# Mutating a nanobody against an archaeal AsnC/Lrp protein

The target was an archaeal protein containing the ligand binding domain of the AsnC/Lrp transcription regulators. The site spanned the end of a helix, the loop after it and a neighboring stretch of β-sheet.

Target sequence: MEKAYMLINTRQGKMRIASSKLKEFKEVIEIHEVYGRFDIVAEVETKNNTELKAFIQNKVQIIEGIRNTEVLLVSDIEEESEEEEKK

The binder was a 121-residue nanobody, starting from this sequence: QVQLVESGGALVQPGGSLRLSCAASGFTVSDYGIRWYRQAPGKEREWVAYIGARTGDTSYEDSVKGRFTISRDDARNTVYLQMNSLKPEDTAVYYCAKLGSGPIGQSSRSWGQGTQVTVSS

Predicted structure:
């Protein structure tokens, strides 16, 4: 599984429409409308990095009302952190 | 309180069928996208099937297409996974999950406890 966060800016007046479309994707497992440098933060999961790139290019970036999307990949730290926490 | 409870897992022979249930409480199941995941021992959790809230559209992982069917019963507030032509590689704990959304710090995402499916001769 590949996990990432999408940090999304929307065009004025388009945040709820974009958020509503994103909520329908199986790849989106959590989503919030936020304030600050970005309008939407979404947690996404895909089978692998290839499918993550395809999802962003083919499904996310075509959504009318999205200005840009930054993607933060979750590193292997999650696996290492779980081992350290068990100590 | 949002809660999901999986049931219907069993031991079956290869080629057999099972129907899993995901009973929801604390929310209306048709208002959210609902997912089935599975996790086999020593493997990462993988997505299996999805049913969308607004559209009701379904989608499946390639390895289960044509064998598994996700459906929803709004009257019972329950999502089902019909699994046919089961194979040993389908052996896993199966979980259902609701999309997390709402105010930051109060995620409404929920996981069930899982139900064990074992496919073995």
């Amino acid at each position: 599984m590949e996990k990432a966060y999408m940090l999304i800016n929307t065009r004025q007046g388009k945040m709820r429409i974009a958020s509503s479309k994103l909520k329908e994707f199986k790849e989106v497992i959590e989503i919030h409308e936020v304030y600050g440098r970005f309008d939407i933060v979404a947690e996404v999961e895909t089978k692998n990095n290839t499918e993550l790139k395809a999802f962003i290019q083919n499904k996310v970036q075509i959504i009318e009302g999205i200005r840009n999307t930054e993607v933060l990949l979750v590193s292997d730290i999650e696996e290492e952190s779980e081992e350290e926490e068990k100590k | 309180q949002v809660q999901l409870v999986e049931s219907g897992g069993a031991l079956v022979q290869p080629g057999g069928s099972l129907r899993l249930s995901c009973a929801a409480s604390g929310f209306t199941v048709s208002d959210y996208g609902i997912r089935w995941y599975r996790q086999a021992p020593g493997k990462e959790r993988e997505w299996v099937a999805y049913i969308g809230a607004r559209t009701g559209d379904t989608s499946y992982e390639d390895s289960v297409k044509g064998r598994f069917t996700i459906s929803r019963d709004d009257a019972r507030n329950t999502v089902y996974l019909q699994m046919n032509s089961l194979k040993p590689e389908d052996t896993a704990v199966y979980y259902c999950a609701k999309l997390g959304s709402g105010p930051i710090g109060q995620s409404s995402r929920s996981w069930g406890q899982g139900t064990q499916v074992t496919v073995s001769s």

Numbering is sequential along each chain, rather than by an antibody scheme. All structures and binding outcomes here were computed, not measured. Each candidate was made from the best design so far, called the parent, and compared with it.

## Tryptophan in place of Arg35, alanine in place of Gly52

Arg35, in CDR1, hydrogen-bonded to the backbone of the target's Phe25, Lys26 and Val28 and rested on its Ile29. Gly52, in CDR2, grazed the target's Glu24. With both mutations introduced, predicted binding was far tighter, and this candidate became the parent.

Trp35 kept the bond to the target's Lys26 and lay against its Lys26, Val28 and Ile29. The binder's Tyr50 gained contact with the target's Phe25, while the binder's Arg109 lost its salt bridges. The broad indole ring probably suited this loop, though neither mutation was tested alone.

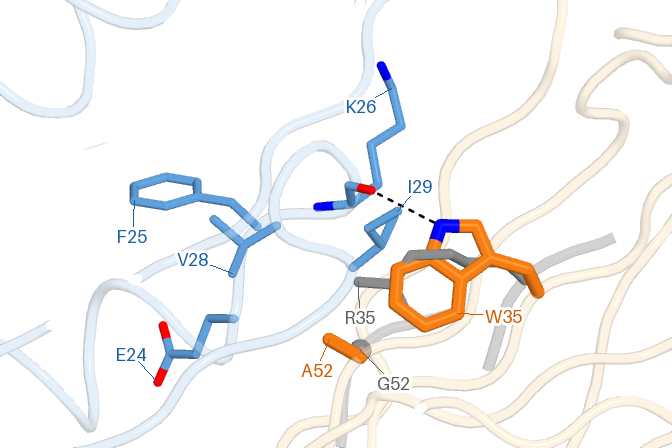
Tryptophan in place of Arg35 and alanine in place of Gly52, with old side chains gray, new ones orange, and the target's Glu24, Phe25, Lys26, Val28 and Ile29 blue. In every panel, a dashed line is a polar contact in that particular model; the text follows the consensus of the predictions, so the two can differ.

## Tyrosine in place of Arg109

Arg109, in CDR3, leaned on the target's Ile29. Carrying tyrosine, the binder was predicted to attach much less firmly. No reliable pose emerged; a rigid ring may not fit where a flexible chain did.

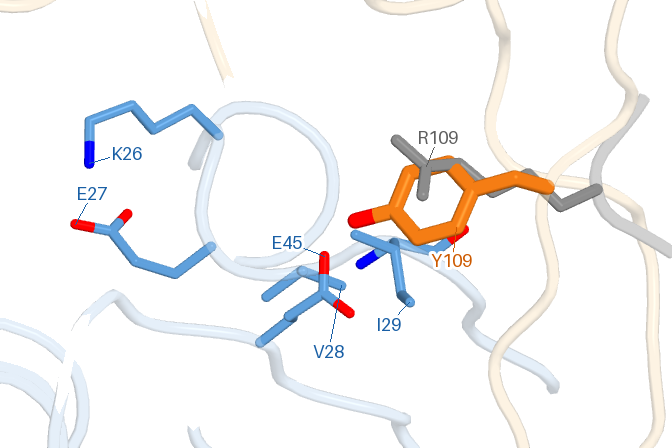
Tyrosine in place of Arg109, overlaid on the parent's pose near the target's Ile29 and Glu45.

## Aspartate in place of Tyr50

Tyr50, in CDR2, hydrogen-bonded to the target's Glu24 backbone and covered its Phe25 and Lys26. In the aspartate variant, the modelled hold was far weaker, with no dependable pose. Aspartate likely lacked the reach, and it cannot normally donate a hydrogen bond.

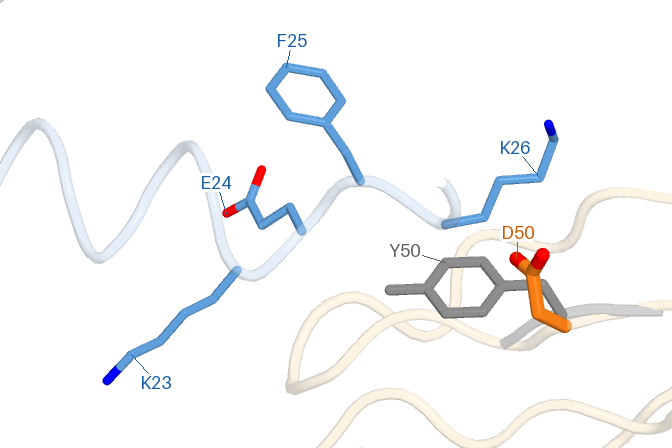
Aspartate in place of Tyr50, overlaid on the parent's pose beside the target's Lys23 through Lys26.

## Leucine in place of Gly100

Gly100 paired backbone to backbone with the target's Ile29 and Ile31. Given leucine, the candidate was expected to fall short of the parent. The pairing survived and Leu100 touched the target's Glu30, so the contacts did not explain the loss.

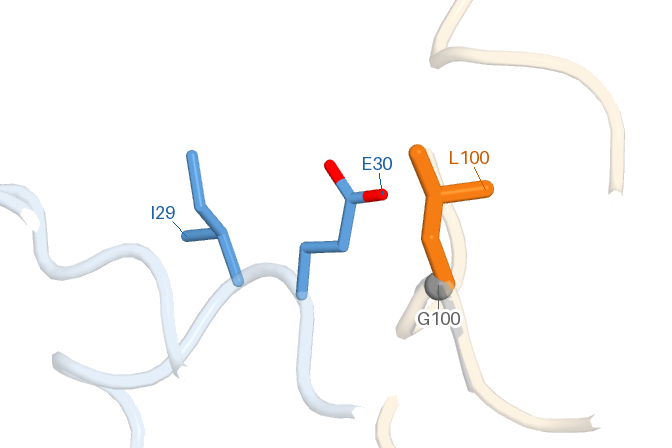
Leucine in place of Gly100, with the target's Ile29 and Glu30.

## Tyrosine in place of Gly102

The backbone of Gly102 hydrogen-bonded to the target's His32. Tyrosine's computed effect was strongly unfavorable. The binder could not be placed with confidence, perhaps because CDR3 needed glycine's small size or flexibility.

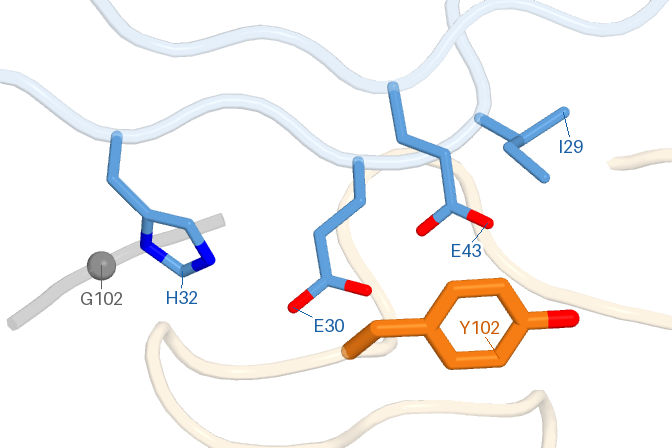
Tyrosine in place of Gly102, overlaid on the parent's pose near the target's Glu30 and His32.

## Tryptophan in place of Ser59

Ser59, in CDR2, only brushed the target's Lys26. Introducing tryptophan gave much looser predicted binding. The ring settled against that lysine, but the binder's Tyr50 lost its bond to the target's Glu24 backbone, suggesting that the bulk disturbed a neighboring contact.

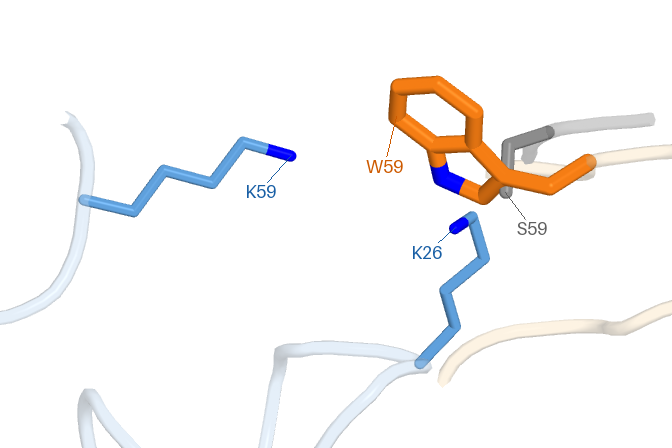
Tryptophan in place of Ser59, with the target's Lys26 and Lys59.

## Tryptophan in place of Ser59, tyrosine in place of Gly102

Ser59 skimmed the target's Lys26, and Gly102 bonded to its His32. Carrying both mutations, the binder was expected to attach far less firmly. Its pose was uncertain, and evidently neither mutation rescued the other.

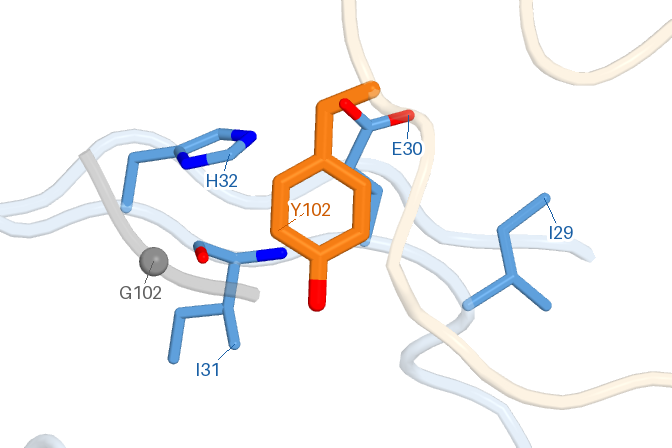
Tyrosine in place of Gly102, overlaid on the parent's pose beside the target's Ile29 through His32.

## Aspartate in place of Trp35, lysine in place of Ser108

Trp35 covered the target's Lys26, Val28 and Ile29, while Ser108 hardly reached its Glu30. This variant's predicted hold was much weaker, and no clear pose formed. Putting a charge on that largely nonpolar patch was a plausible cause, though the new lysine may have contributed.

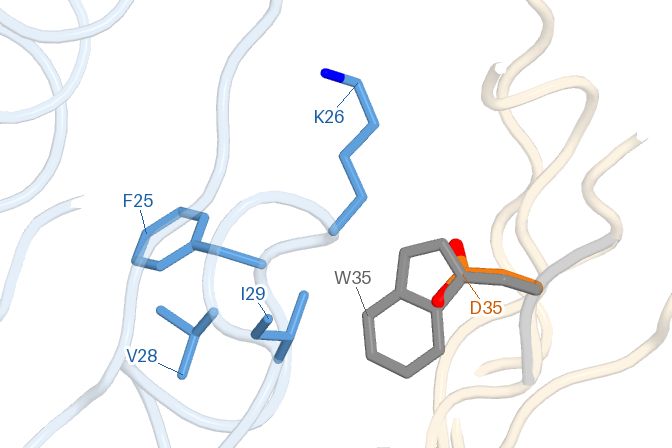
Aspartate in place of Trp35, overlaid on the parent's pose near the target's Lys26, Val28 and Ile29.

## Tryptophan in place of Ser101, leucine in place of Gly102

Ser101 lightly touched the target's Lys23, Ile31 and His32, and Gly102 bonded to that histidine. Given these mutations, the candidate was expected to trail the parent badly. It had no trustworthy pose; either larger side chain could have crowded CDR3 against the target's strand.

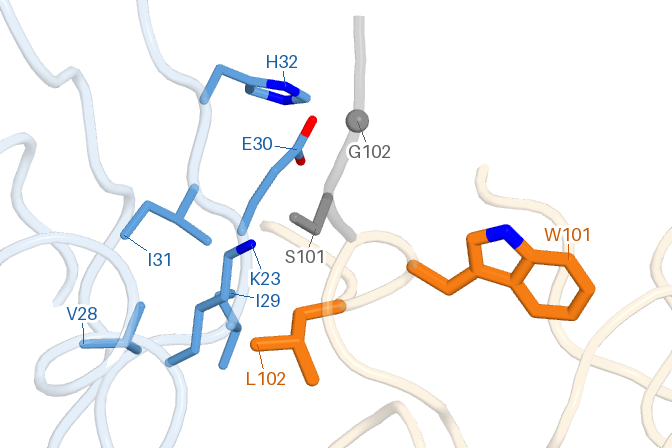
Tryptophan in place of Ser101 and leucine in place of Gly102, overlaid on the parent's pose near the target's Lys23, Ile31 and His32.

## Glutamate in place of Tyr50, isoleucine in place of Ser101

Tyr50 engaged the target's Glu24 through Lys26, while Ser101 sat loosely by its strand. The modelled effect was highly unfavorable, leaving the pose unresolved. Glutamate may have been repelled by the target's Glu24, but isoleucine's share was unknown.

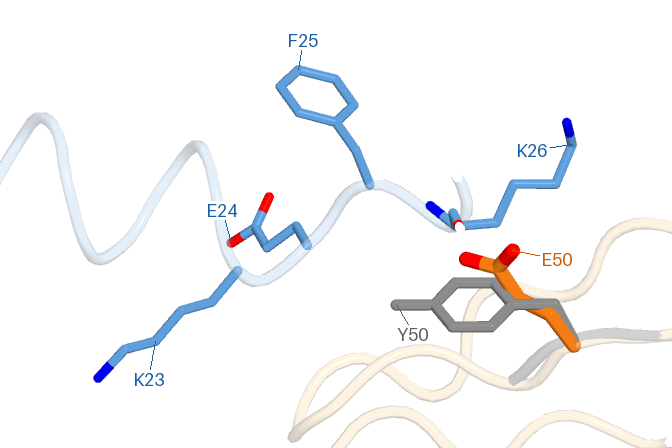
Glutamate in place of Tyr50, overlaid on the parent's pose beside the target's Lys23 through Lys26.

## Glutamine in place of Trp35

Trp35 both bonded to the target's Lys26 backbone and covered the surrounding loop. With glutamine introduced, computed binding was far looser, without a convincing pose. Glutamine can also donate a hydrogen bond, so the ring's size and shape probably mattered.

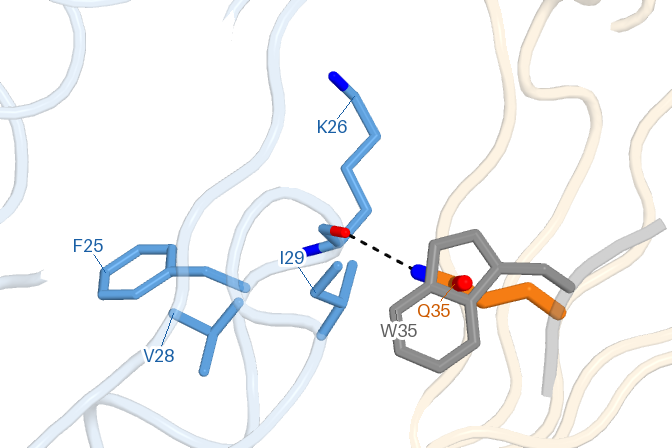
Glutamine in place of Trp35, with the target's Phe25, Lys26, Val28 and Ile29.

## Tyrosine in place of Gly102, arginine in place of Ser107

Gly102 bonded to the target's His32, and Ser107 grazed its Glu30 and His32. Carrying this pair, the binder was predicted to attach much less firmly. The pose was uncertain, as with the tyrosine alone, so arginine offered no apparent rescue.

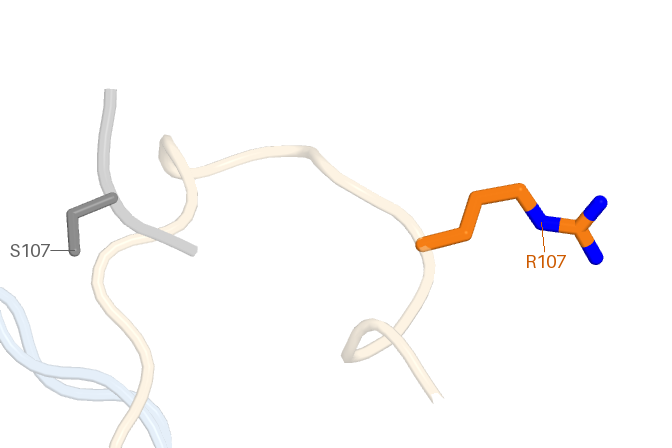
Arginine in place of Ser107, overlaid on the parent's pose, with no target residue close enough to draw.

## Valine in place of Trp35, lysine in place of Ile104

Trp35 lay on the target's loop, and Ile104 against its His32 and Val34. In this variant, the modelled hold was far weaker. No reliable pose emerged, and lost nonpolar contact at either position could have been responsible.

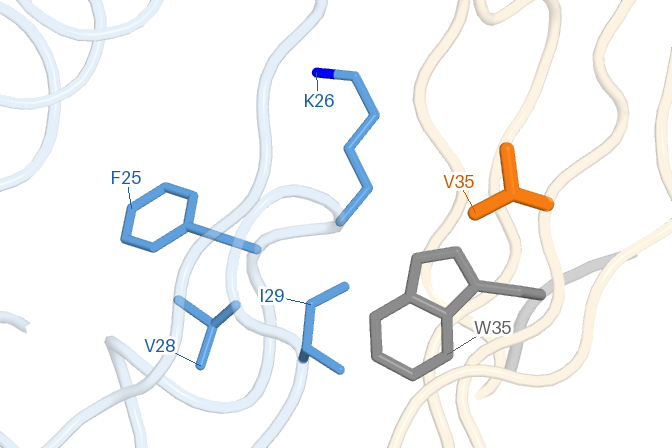
Valine in place of Trp35, with the target's Phe25, Lys26, Val28 and Ile29.

## Isoleucine in place of Arg109

Arg109 rested on the target's Ile29. Given isoleucine, the candidate was expected to fall well short of the parent. Its placement was doubtful, suggesting that nonpolar character could not substitute for arginine's length or charge.

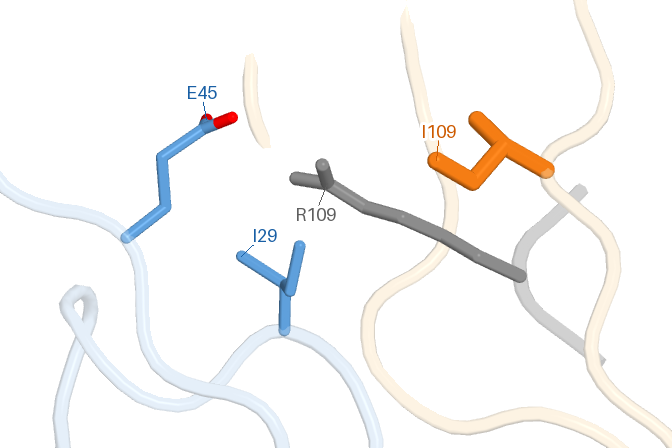
Isoleucine in place of Arg109, overlaid on the parent's pose near the target's Ile29 and Glu45.

## Methionine in place of Trp35, serine in place of Arg54

Trp35 covered the target's Lys26, Val28 and Ile29, while Arg54 just reached its Ser20. The predicted effect was strongly unfavorable, with no settled pose. Flexible methionine may have been a poor stand-in for a flat ring, although serine's effect was not separated.

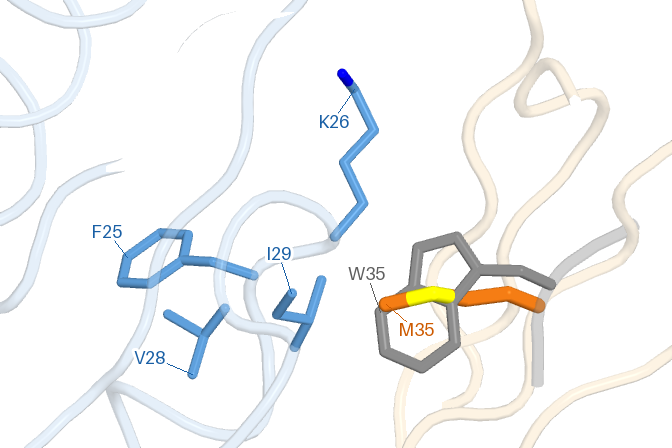
Methionine in place of Trp35, with the target's Phe25, Lys26, Val28 and Ile29.

## Proline in place of Ala53

Ala53, in CDR2, made no consistent contact with the target. Introducing proline gave tighter predicted binding, and this candidate became the parent.

Pro53 nestled against the target's Lys23. The binder's Tyr50 switched its hydrogen bond from the target's Glu24 backbone to that of Lys23, and the binder's Ile104 left the target's His32. Proline may have stiffened CDR2 in a shape that suited the helix end.

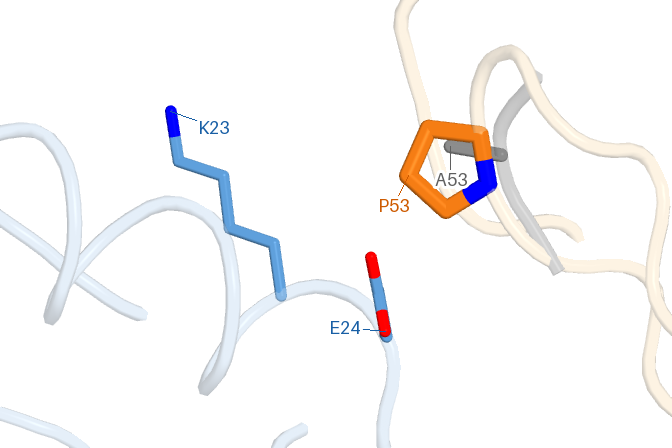
Proline in place of Ala53, with the target's Lys23 and Glu24.

## Glutamine in place of Arg54

In the new parent, Arg54 had no lasting target contact. Carrying glutamine, the binder was predicted to attach more firmly, and this mutation was also kept.

Gln54 lay against the target's Glu24 and bonded to it through its own backbone. The binder's Pro53 now touched that glutamate too, and the binder's Thr55 added a backbone hydrogen bond to it. The shorter side chain perhaps let CDR2 settle closer.

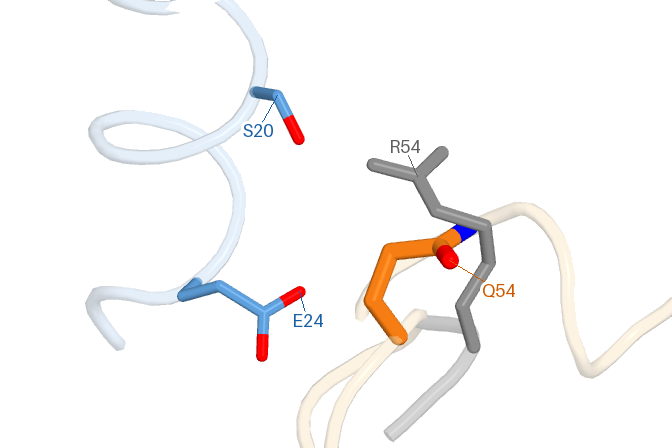
Glutamine in place of Arg54, with the target's Ser20 and Glu24.

## Threonine in place of Gly102

Gly102 now only brushed the target's Ile31 and His32. In the threonine variant, the computed hold was much weaker. Hydrogen bonds appeared from the Thr102 backbone to the target's His32 and from the binder's Gln54 to the target's Ser20, but the binder's Ser101 lost its bond to the target's Ile31 backbone. Even a modest side chain may have distorted CDR3.

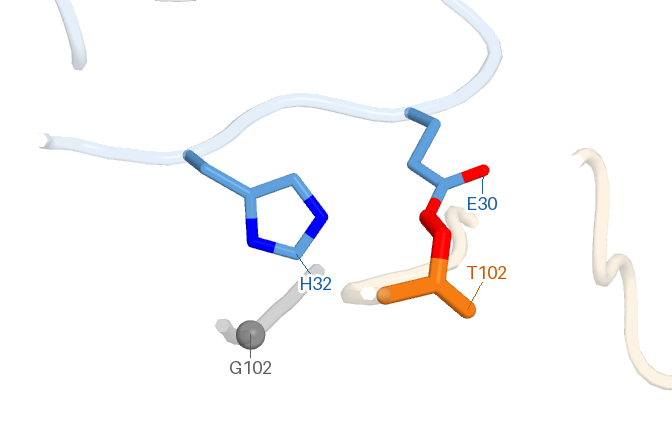
Threonine in place of Gly102, with the parent overlaid on the new pose near the target's Glu30 and His32.

## Tryptophan in place of Arg109

Arg109 touched the target's Ile29 and made a backbone hydrogen bond to its Glu30. Given tryptophan, the candidate was expected to lag far behind the parent, and no dependable pose emerged. Like tyrosine and isoleucine, it removed a flexible, positive side chain that probably suited the nearby target glutamates.

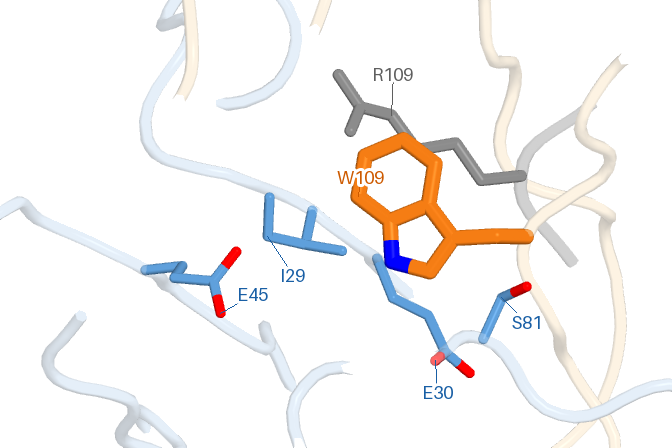
Tryptophan in place of Arg109, with the target's Ile29, Glu30 and Glu45.

## What the predictions favored

The best design carried tryptophan in place of Arg35, alanine in place of Gly52, proline in place of Ala53 and glutamine in place of Arg54. Its predicted binding far surpassed the start's, and its interface was modelled with confidence.

Final sequence: QVQLVESGGALVQPGGSLRLSCAASGFTVSDYGIWWYRQAPGKEREWVAYIAPQTGDTSYEDSVKGRFTISRDDARNTVYLQMNSLKPEDTAVYYCAKLGSGPIGQSSRSWGQGTQVTVSS

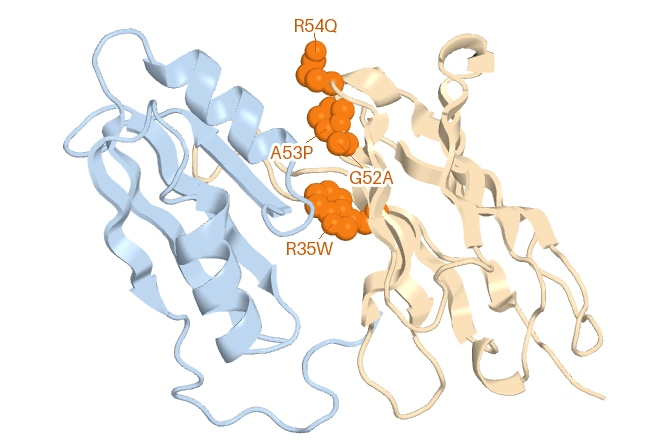
The final complex, with the target pale blue, the binder pale orange and side chains that differ from the start as orange spheres.

Over the target's Phe25 through Ile29, the predictions favored aromatic side chains that also hydrogen-bond to backbone: the binder's Trp35 and Tyr50. At the helix end, they favored the binder's small Ala52, rigid Pro53 and neutral, polar Gln54 and Thr55 gathered around the target's Glu24.

Along the target's strand, they favored glycine at binder positions 100 and 102 and a long, positive arginine at 109, with Leu99 and Ser101 adding contact. The binder's framework also contributed, through Trp47 on the target's Lys26 and a salt bridge from Glu61 to the target's Lys47, though these two, like Thr55 and Leu99, were never varied.

The changes to avoid, by these predictions, were smaller or acidic replacements for the binder's Trp35 and Tyr50, bulk at its Ser59, Gly100 or Gly102, and aromatic or nonpolar substitutes for its Arg109.